Swapping antibody side chains against a bacterial nucleotidyltransferase domain

The target is a bacterial polymerase beta nucleotidyltransferase domain-containing protein: MQIRERDLKILQAIFSRFASVRRVLLFGSRATGTARRASDIDLAVVAPEMSPSEWTELAEQVEESSIIYRIDLVRLDTLPEGTLKEYILREGIPIYQAGES

The starting antibody Fv, with heavy (HC) and light (LC) chains each numbered sequentially: VH: EVQLQESGPSLVKPSQTLSLTCSVTGDSVARDSWSWIRKFPGNKLEYMGYIDYEGDTYYHPSLKSRISITRDTSKNQHYLQLSSVTTEDTATYYCANGSLRYWGEGTLVTVSA VL: DIVLTQSPATLSVTPGDSVSLSCRASQSVIYRLHWYQQKSHESPRLLIKYIVIRMSGIPSRFSGSGSGTDFTLSINSVETEDFGMYFCQQSKSLPLTFGGGTKLEIK

Modelled complex:
């Protein structure tokens, strides 16, 4: 399991509190099946309409959660066009989609 | 704030074991993975290995016979041991978290007769 | 081991100049290339992860680009606090490896 099922449910509950979050994609070492436990959980958040204050609140809720692993949130919409964004969109693993529970 | 601090001897004789402690404040050692990195004279950085949050380790192949990384979650510390040192092990030693985002201040260890 | 080759070894510039630091990998690291700054008597500081993601508190004059095997750290309008060593680091394969560094110094 790239992310523990318990942690996935916690994350999905947090993301569902923010109407501006459309999708969340797992990338980085956890996404490639080389889940080294030394790696962060890297999540790309698709939220083109999210305000800076909403982003701060989302990040705080993730940090304050009971998840023991380090989670880095990246806002996909602010990434420059190029290799990273292309790989996230192509090979990122969906962990949350708006309208799903 | 996560802070890391290396401690241990600054001078070690050849053939002895180098032992360093990394003390962690602002987070629990059990919540992350922990790495050791060293910087040789001439600015060459070498990744030495890690211990993860389940206690499993990875060691650089060139060090595998001489290195041990351990932790003590009750003291909130993790440790490096490097056996059979030579003068070529003279370096500044850093502890860091697993993603190499948080680093200690570094400690210079000189191996000299 | 994936070898990272940084060039030039030294860049001498005047504050206000814009510069580019190169990092080349011996094999593809895909997007797993990171940049560190190390000033005298300090530990390394993570500036940019995954080619382009600037860490919190890092000034916008720092940016990264590249793909696969060729990567660039750009500093637009160098400030006096920017002088020091810069290292690239890959996390595609163990062991993690660092480049040999570029020294940014005042002209």
């Amino acid at each position: 399991m790239q992310i523990r099922e318990r942690d996935l449910k916690i994350l999905q509950a947090i993301f569902s509190r923010f109407a501006s979050v459309r999708r969340v994609l797992l990338f980085g070492s956890r996404a490639t099946g080389t889940a080294r436990r030394a790696s962060d959980i890297d999540l790309a958040v698709v939220a083109p309409e999210m305000s800076p204050s909403e982003w701060t609140e989302l990040a705080e809720q993730v940090e304050e959660s009971s998840i023991i692993y380090r989670i880095d949130l990246v806002r996909l919409d602010t990434l420059p066009e190029g290799t990273l964004k292309e790989y996230i969109l192509r090979e990122g693993i969906p962990i949350y989609q708006a309208g799903e529970s | 704030e996560v802070q890391l601090q290396e401690s241990g001897p600054s001078l070690v004789k050849p053939s002895q074991t180098l032992s360093l402690t990394c003390s962690v404040t602002g987070d629990s050692v059990a919540r992350d993975s922990w790495s050791w990195i060293r910087k040789f004279p001439g600015n060459k950085l070498e990744y030495m290995g890690y211990i993860d949050y389940e206690g499993d380790t990875y060691y650089h192949p060139s060090l595998k016979s001489r290195i041990s990384i351990t932790r003590d979650t009750s003291k909130n510390q993790h440790y490096l041991q490097l056996s059979s040192v030579t003068t070529e092990d003279t370096a500044t030693y850093y502890c860091a978290n697993g993603s190499l985002r948080y680093w200690g201040e570094g400690t210079l260890v000189t191996v000299s007769a | 081991d994936i070898v990272l080759t940084q060039s030039p070894a030294t860049l001498s510039v005047t504050p206000g100049d814009s510069v580019s630091l190169s990092c080349r990998a011996s094999q593809s690291v895909i997007y797993r290339l990171h940049w560190y700054q190390q000033k005298s008597h300090e530990s390394p500081r993570l500036l940019i992860k995954y080619i382009v993601i600037r860490m919190s508190g890092i000034p916008s004059r720092f940016s990264g680009s590249g793909s696969g095997t060729d990567f660039t750290l750009s500093i637009n309008s160098v400030e006096t606090e920017d002088f020091g060593m810069y290292f690239c680091q890959q996390s595609k394969s163990l062991p993690l490896t660092f480049g040999g560094g570029t020294k940014l110094e005042i002209k």

All structures and outcomes here are computed predictions about the interface, not measurements.

Problem 1. HC Y102 rests on target R70, and LC L94 on target R36. LC Y50 packs against target F27 and L84 and hydrogen-bonds to D42. Is HC Y102F with LC Y50W/L94G worth synthesizing for tighter binding?

Solution. No, it is predicted to bind worse. LC W50 reaches target D72 and V74 but lacks the D42 hydrogen bond, while HC F102 and LC G94 make no lasting contact. Any of these losses could matter.

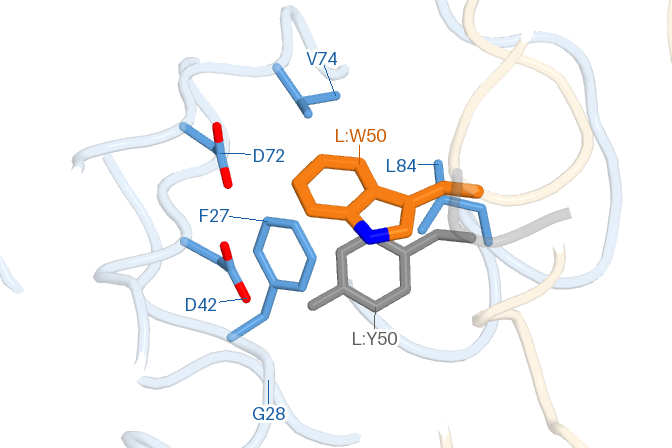
LC Y50W near target F27, D42 and L84, with the old side chain gray, the new orange and the target blue. Each close-up shows one of several predicted models, with close polar atoms joined by dashes; the text goes by what most predictions agree on, which may be fewer bonds.

Problem 2. HC Y53, in CDR-H2, touches target R37 and Y69 and hydrogen-bonds to R30 and the R37 backbone. Does HC Y53L/Y102N with LC Y50K disrupt association?

Solution. No, predicted association is about the same, so the starting design remains the running best. HC N102 leaves target R70, but HC L53 packs on target I68 and Y69, and LC K50 forms salt bridges with target D42 and D72. These gains may offset the losses.

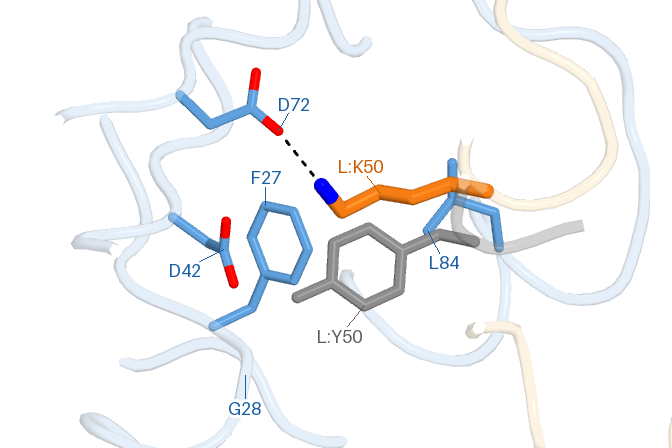
LC Y50K near target F27, D42, D72 and L84.

Problem 3. HC D27, in CDR-H1, pairs with target R70. Is binding lower or higher after HC D27H with LC Y50P?

Solution. Much lower, by prediction, with no reliable bound arrangement. Proline may distort CDR-L2 and histidine gives up a negative charge, but neither swap is tested alone.

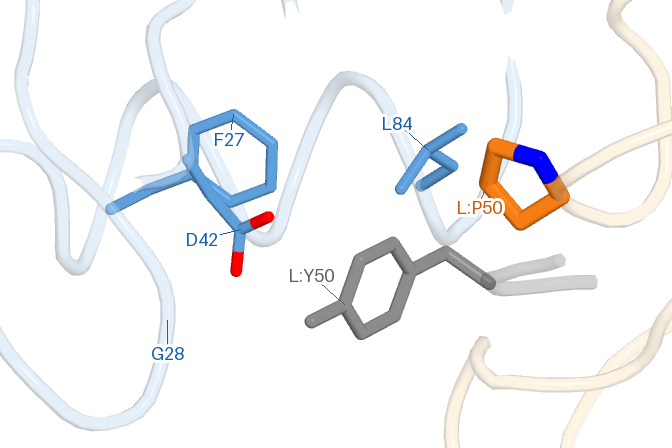
LC Y50P with target F27, G28, D42 and L84.

Problem 4. HC D56 forms a salt bridge with target R37, while LC S93 has no stable contact. Is HC D56S with LC S93D worth making for tighter binding?

Solution. Probably not; predicted binding looks unchanged. Neither new residue engages the target, suggesting that this salt bridge is dispensable.

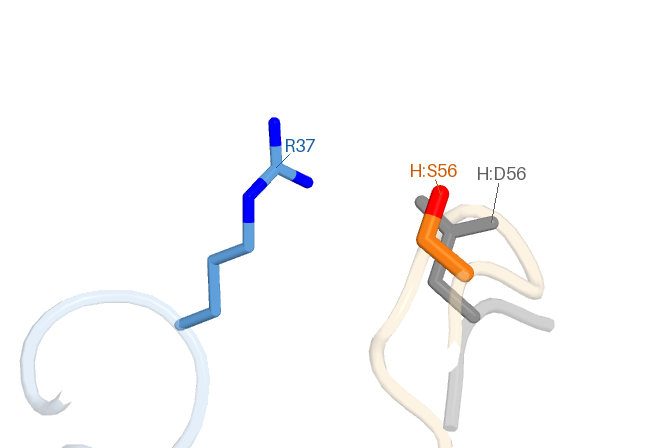
HC D56S near target R37.

Problem 5. LC I30 packs against Y87 on a target helix, and HC Y53 lies against target R37 and Y69. Does HC Y53G with LC I30F disrupt association?

Solution. Yes, predicted association weakens. LC F30 still meets target Y87, but HC G53 holds nothing, and nearby contacts with target A38 vanish. Removing tyrosine without supplying replacement contacts may be the cost.

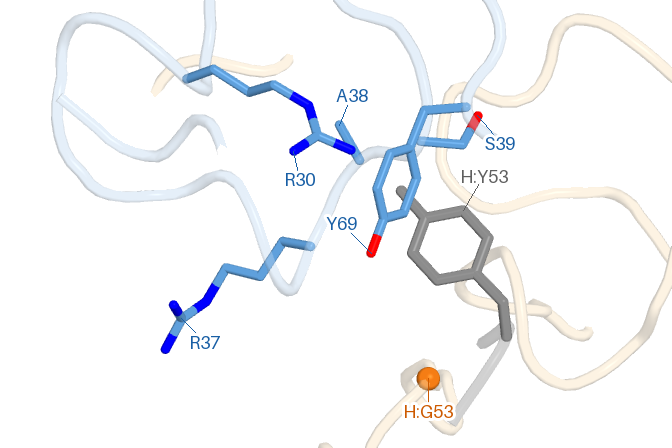
HC Y53G near target R30, R37, A38 and Y69.

Problem 6. LC I51 touches target T83, next to where LC Y50 meets target D42 and L84. Is binding lower or higher after HC Y53S with LC Y50E/I51Q?

Solution. Predicted binding is far lower, and the complex cannot be placed with confidence. Glutamate could be repelled by target D42 and D72, though the other swaps may contribute.

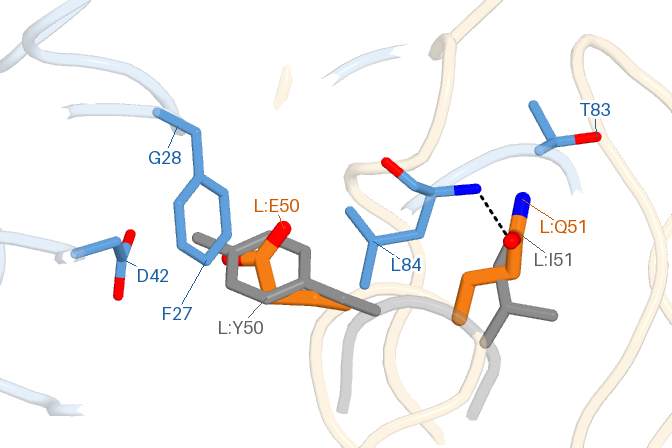
LC Y50E/I51Q with target F27, D42, T83 and L84.

Problem 7. In CDR-H1, HC A30 has no lasting contact and HC R31 only grazes target I67, I68 and Y69. Is HC A30T/R31V/Y53D worth synthesizing for tighter binding?

Solution. Yes, likely so: predicted binding improves, making this the running best. HC T30 hydrogen-bonds to target R70, and HC V31 packs on target I68 with a bond between their backbones. HC D53 only brushes the target. A closer CDR-H1 fit plausibly helps, but the swaps share the credit.

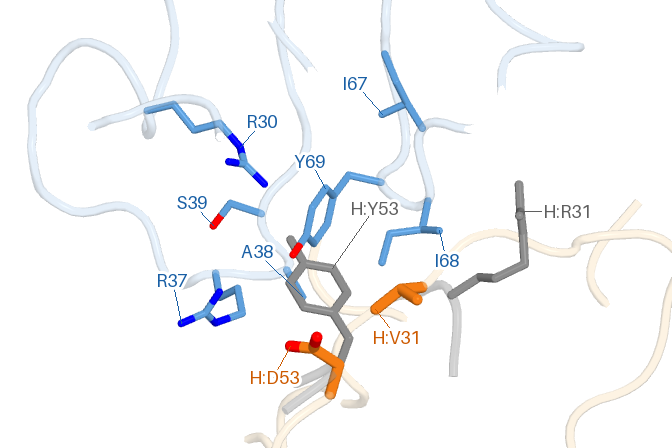
HC R31V/Y53D near target R37, A38, I68 and Y69.

Problem 8. In the running best, HC Y102 still touches target R70 and LC Y50 still hydrogen-bonds to target D42. Does HC Y102F with LC Y50W disrupt association?

Solution. Yes, the modelled association is weaker. HC F102 keeps its contact, but LC W50 again lacks the D42 bond, and the backbone bond between HC V31 and target I68 disappears. The tyrosine hydroxyls may matter more than added bulk.

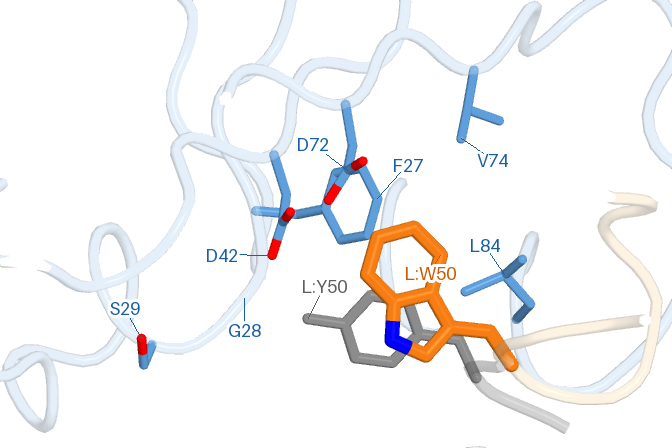
LC Y50W near target F27, D42, D72, V74 and L84.

Problem 9. Framework residue LC K49 pairs with D72 on a target strand, and LC I51 touches target T83. Is binding lower or higher after LC K49D/I51H?

Solution. It is predicted to be much lower. LC H51 gains packing and a hydrogen bond at target L84, but LC D49 puts a negative charge beside target D72. Turning attraction into repulsion is the likelier cause.

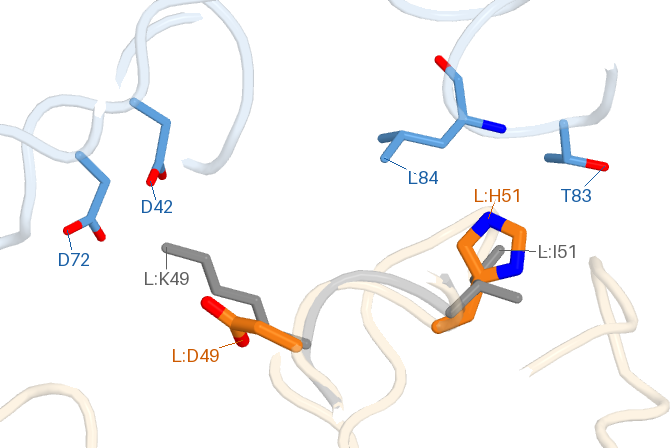
LC K49D/I51H near target D42, D72, T83 and L84.

Problem 10. HC S99, in CDR-H3, hydrogen-bonds to target D40, and LC I30 touches target Y87. Is HC S99D with LC I30Q worth making for tighter binding?

Solution. Yes, it is expected to bind better and becomes the running best. HC D99 forms a salt bridge with target R36 and bonds to the D40 backbone, which may outweigh the nearby like charge of D40. LC Q30 keeps the Y87 contact, and its share is unknown.

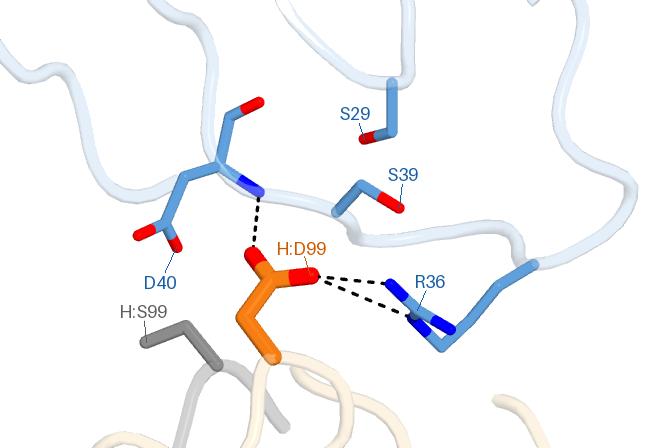
HC S99D near target R36, S39 and D40.

Problem 11. The HC G98 backbone hydrogen-bonds to target R36, and LC I53 packs against target V74 and L84. Does HC G98N with LC I53K disrupt association?

Solution. Yes, severely in the prediction. HC N98 adds a bond to target R36, and LC K53 pairs with target D72 but leaves L84. HC R101 loses its own D72 salt bridge. Lysine may suit this hydrophobic patch poorly, or asparagine may strain CDR-H3.

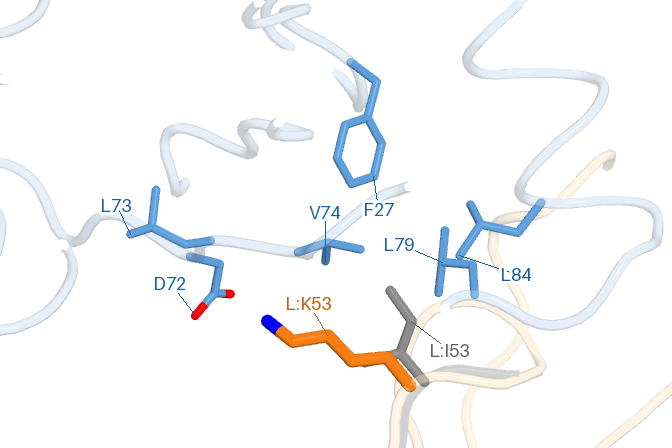
LC I53K near target D72, V74, L79 and L84.

Problem 12. HC V31 lies against target I68 and Y69, and HC D53 now touches target A38. Is binding lower or higher after HC V31R/D53Y?

Solution. Lower, as computed. Restoring these starting residues leaves HC R31 on target I68 without the backbone bond and HC Y53 on target R37, while HC T30 loses its R70 packing. The valine and aspartate help as a pair, though their separate roles are unresolved.

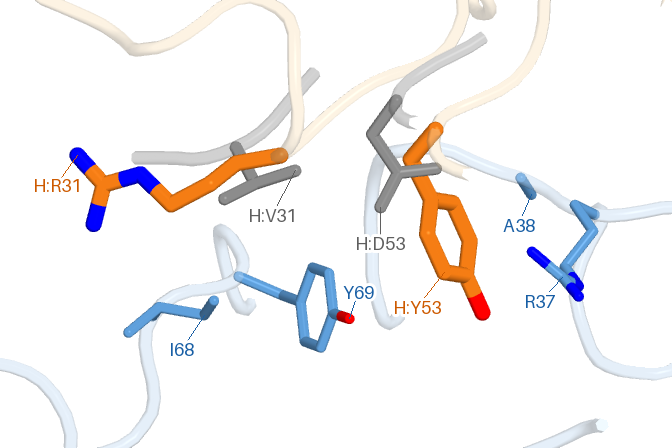
HC V31R/D53Y near target R37, A38, I68 and Y69.

Problem 13. HC D32 and HC E54 form salt bridges with target R70 and R37, respectively, and LC R32 hydrogen-bonds to target G28 and T32. Is HC D32Y/E54D with LC R32L worth synthesizing for tighter binding?

Solution. Yes, predicted binding improves, and this becomes the running best. Those polar links go, but HC Y32 packs on target R70, HC D54 on R37 and LC L32 on T32. HC S33 and HC D52 gain hydrogen bonds to the target's R36–R37 loop. Closer fit may outweigh the lost bonds.

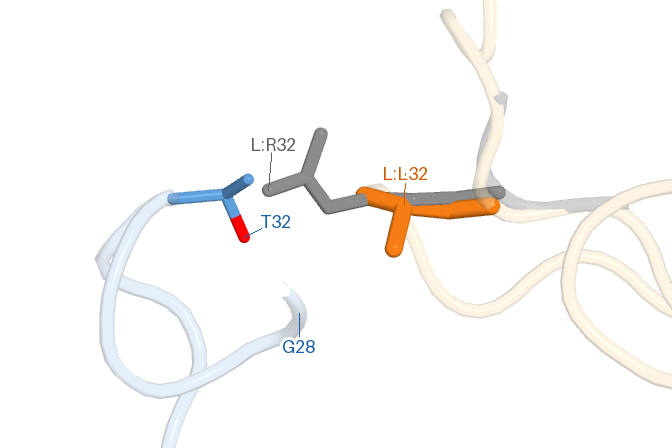
LC R32L near target G28 and T32.

Problem 14. HC T30 packs against target Y69 and R70, and HC D99 holds target R36 and the D40 backbone. Does HC T30S/D99G disrupt association?

Solution. Yes, predicted association drops sharply. Neither smaller residue keeps a contact, and HC V31 and HC Y32 lose contacts too. Two heavy-chain loops seem to loosen together.

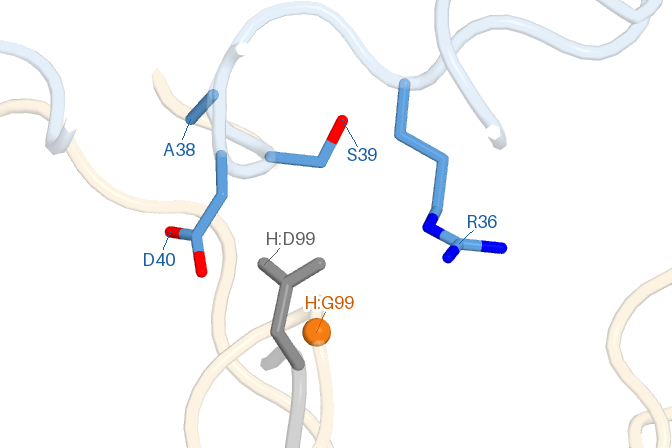
HC D99G near target R36, S39 and D40.

Problem 15. HC V31 holds target I68 and Y69, HC D54 touches target R37, and LC V52 meets target P80 and L84. Is binding lower or higher after HC V31L/D54P with LC V52I?

Solution. Far lower, the prediction says. HC P54 and LC I52 keep the same partners, but HC L31 disengages and its neighbors stop packing on target R70. Leucine may fit less well than compact valine, although proline could also shift the loops.

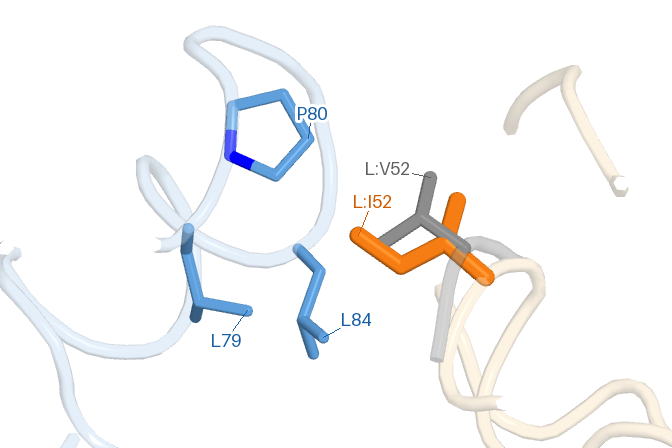
LC V52I near target L79, P80 and L84.

The overall best comes from round 13, carrying HC A30T/R31V/D32Y/Y53D/E54D/S99D and LC I30Q/R32L. It is predicted to bind far better than the start, with a confidently modelled interface: VH: EVQLQESGPSLVKPSQTLSLTCSVTGDSVTVYSWSWIRKFPGNKLEYMGYIDDDGDTYYHPSLKSRISITRDTSKNQHYLQLSSVTTEDTATYYCANGDLRYWGEGTLVTVSA VL: DIVLTQSPATLSVTPGDSVSLSCRASQSVQYLLHWYQQKSHESPRLLIKYIVIRMSGIPSRFSGSGSGTDFTLSINSVETEDFGMYFCQQSKSLPLTFGGGTKLEIK

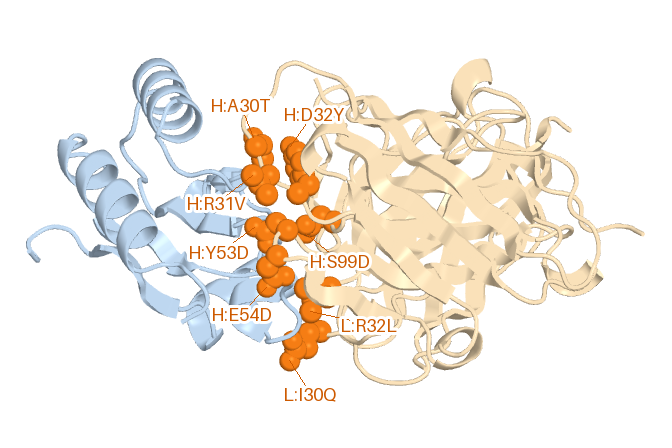
The final complex, with the target pale blue, the binder pale orange and changed side chains as orange spheres.

On the heavy chain, the predictions favor compact, beta-branched HC T30 and HC V31, followed by aromatic HC Y32, against the target's I68–R70 loop. The target's basic R36–R37 loop suits short acidic side chains at HC 52, 53, 54 and 99, with glycine kept at HC 98.

On the light chain, they favor tyrosines at LC 31 and 50 over target F27 and L84, and hydrophobic residues at LC 51 to 53 along target V74, L79, P80, T83 and L84. The target's acidic D40, D42 and D72 call for positive partners, supplied by LC K49 and HC R101.

The predictions argue against acids at LC 49 or 50, tryptophan or proline at LC 50, lysine at LC 53, longer side chains at HC 31 and trimming HC 30 and 99. Since every round combines swaps, these preferences for individual positions remain inferences.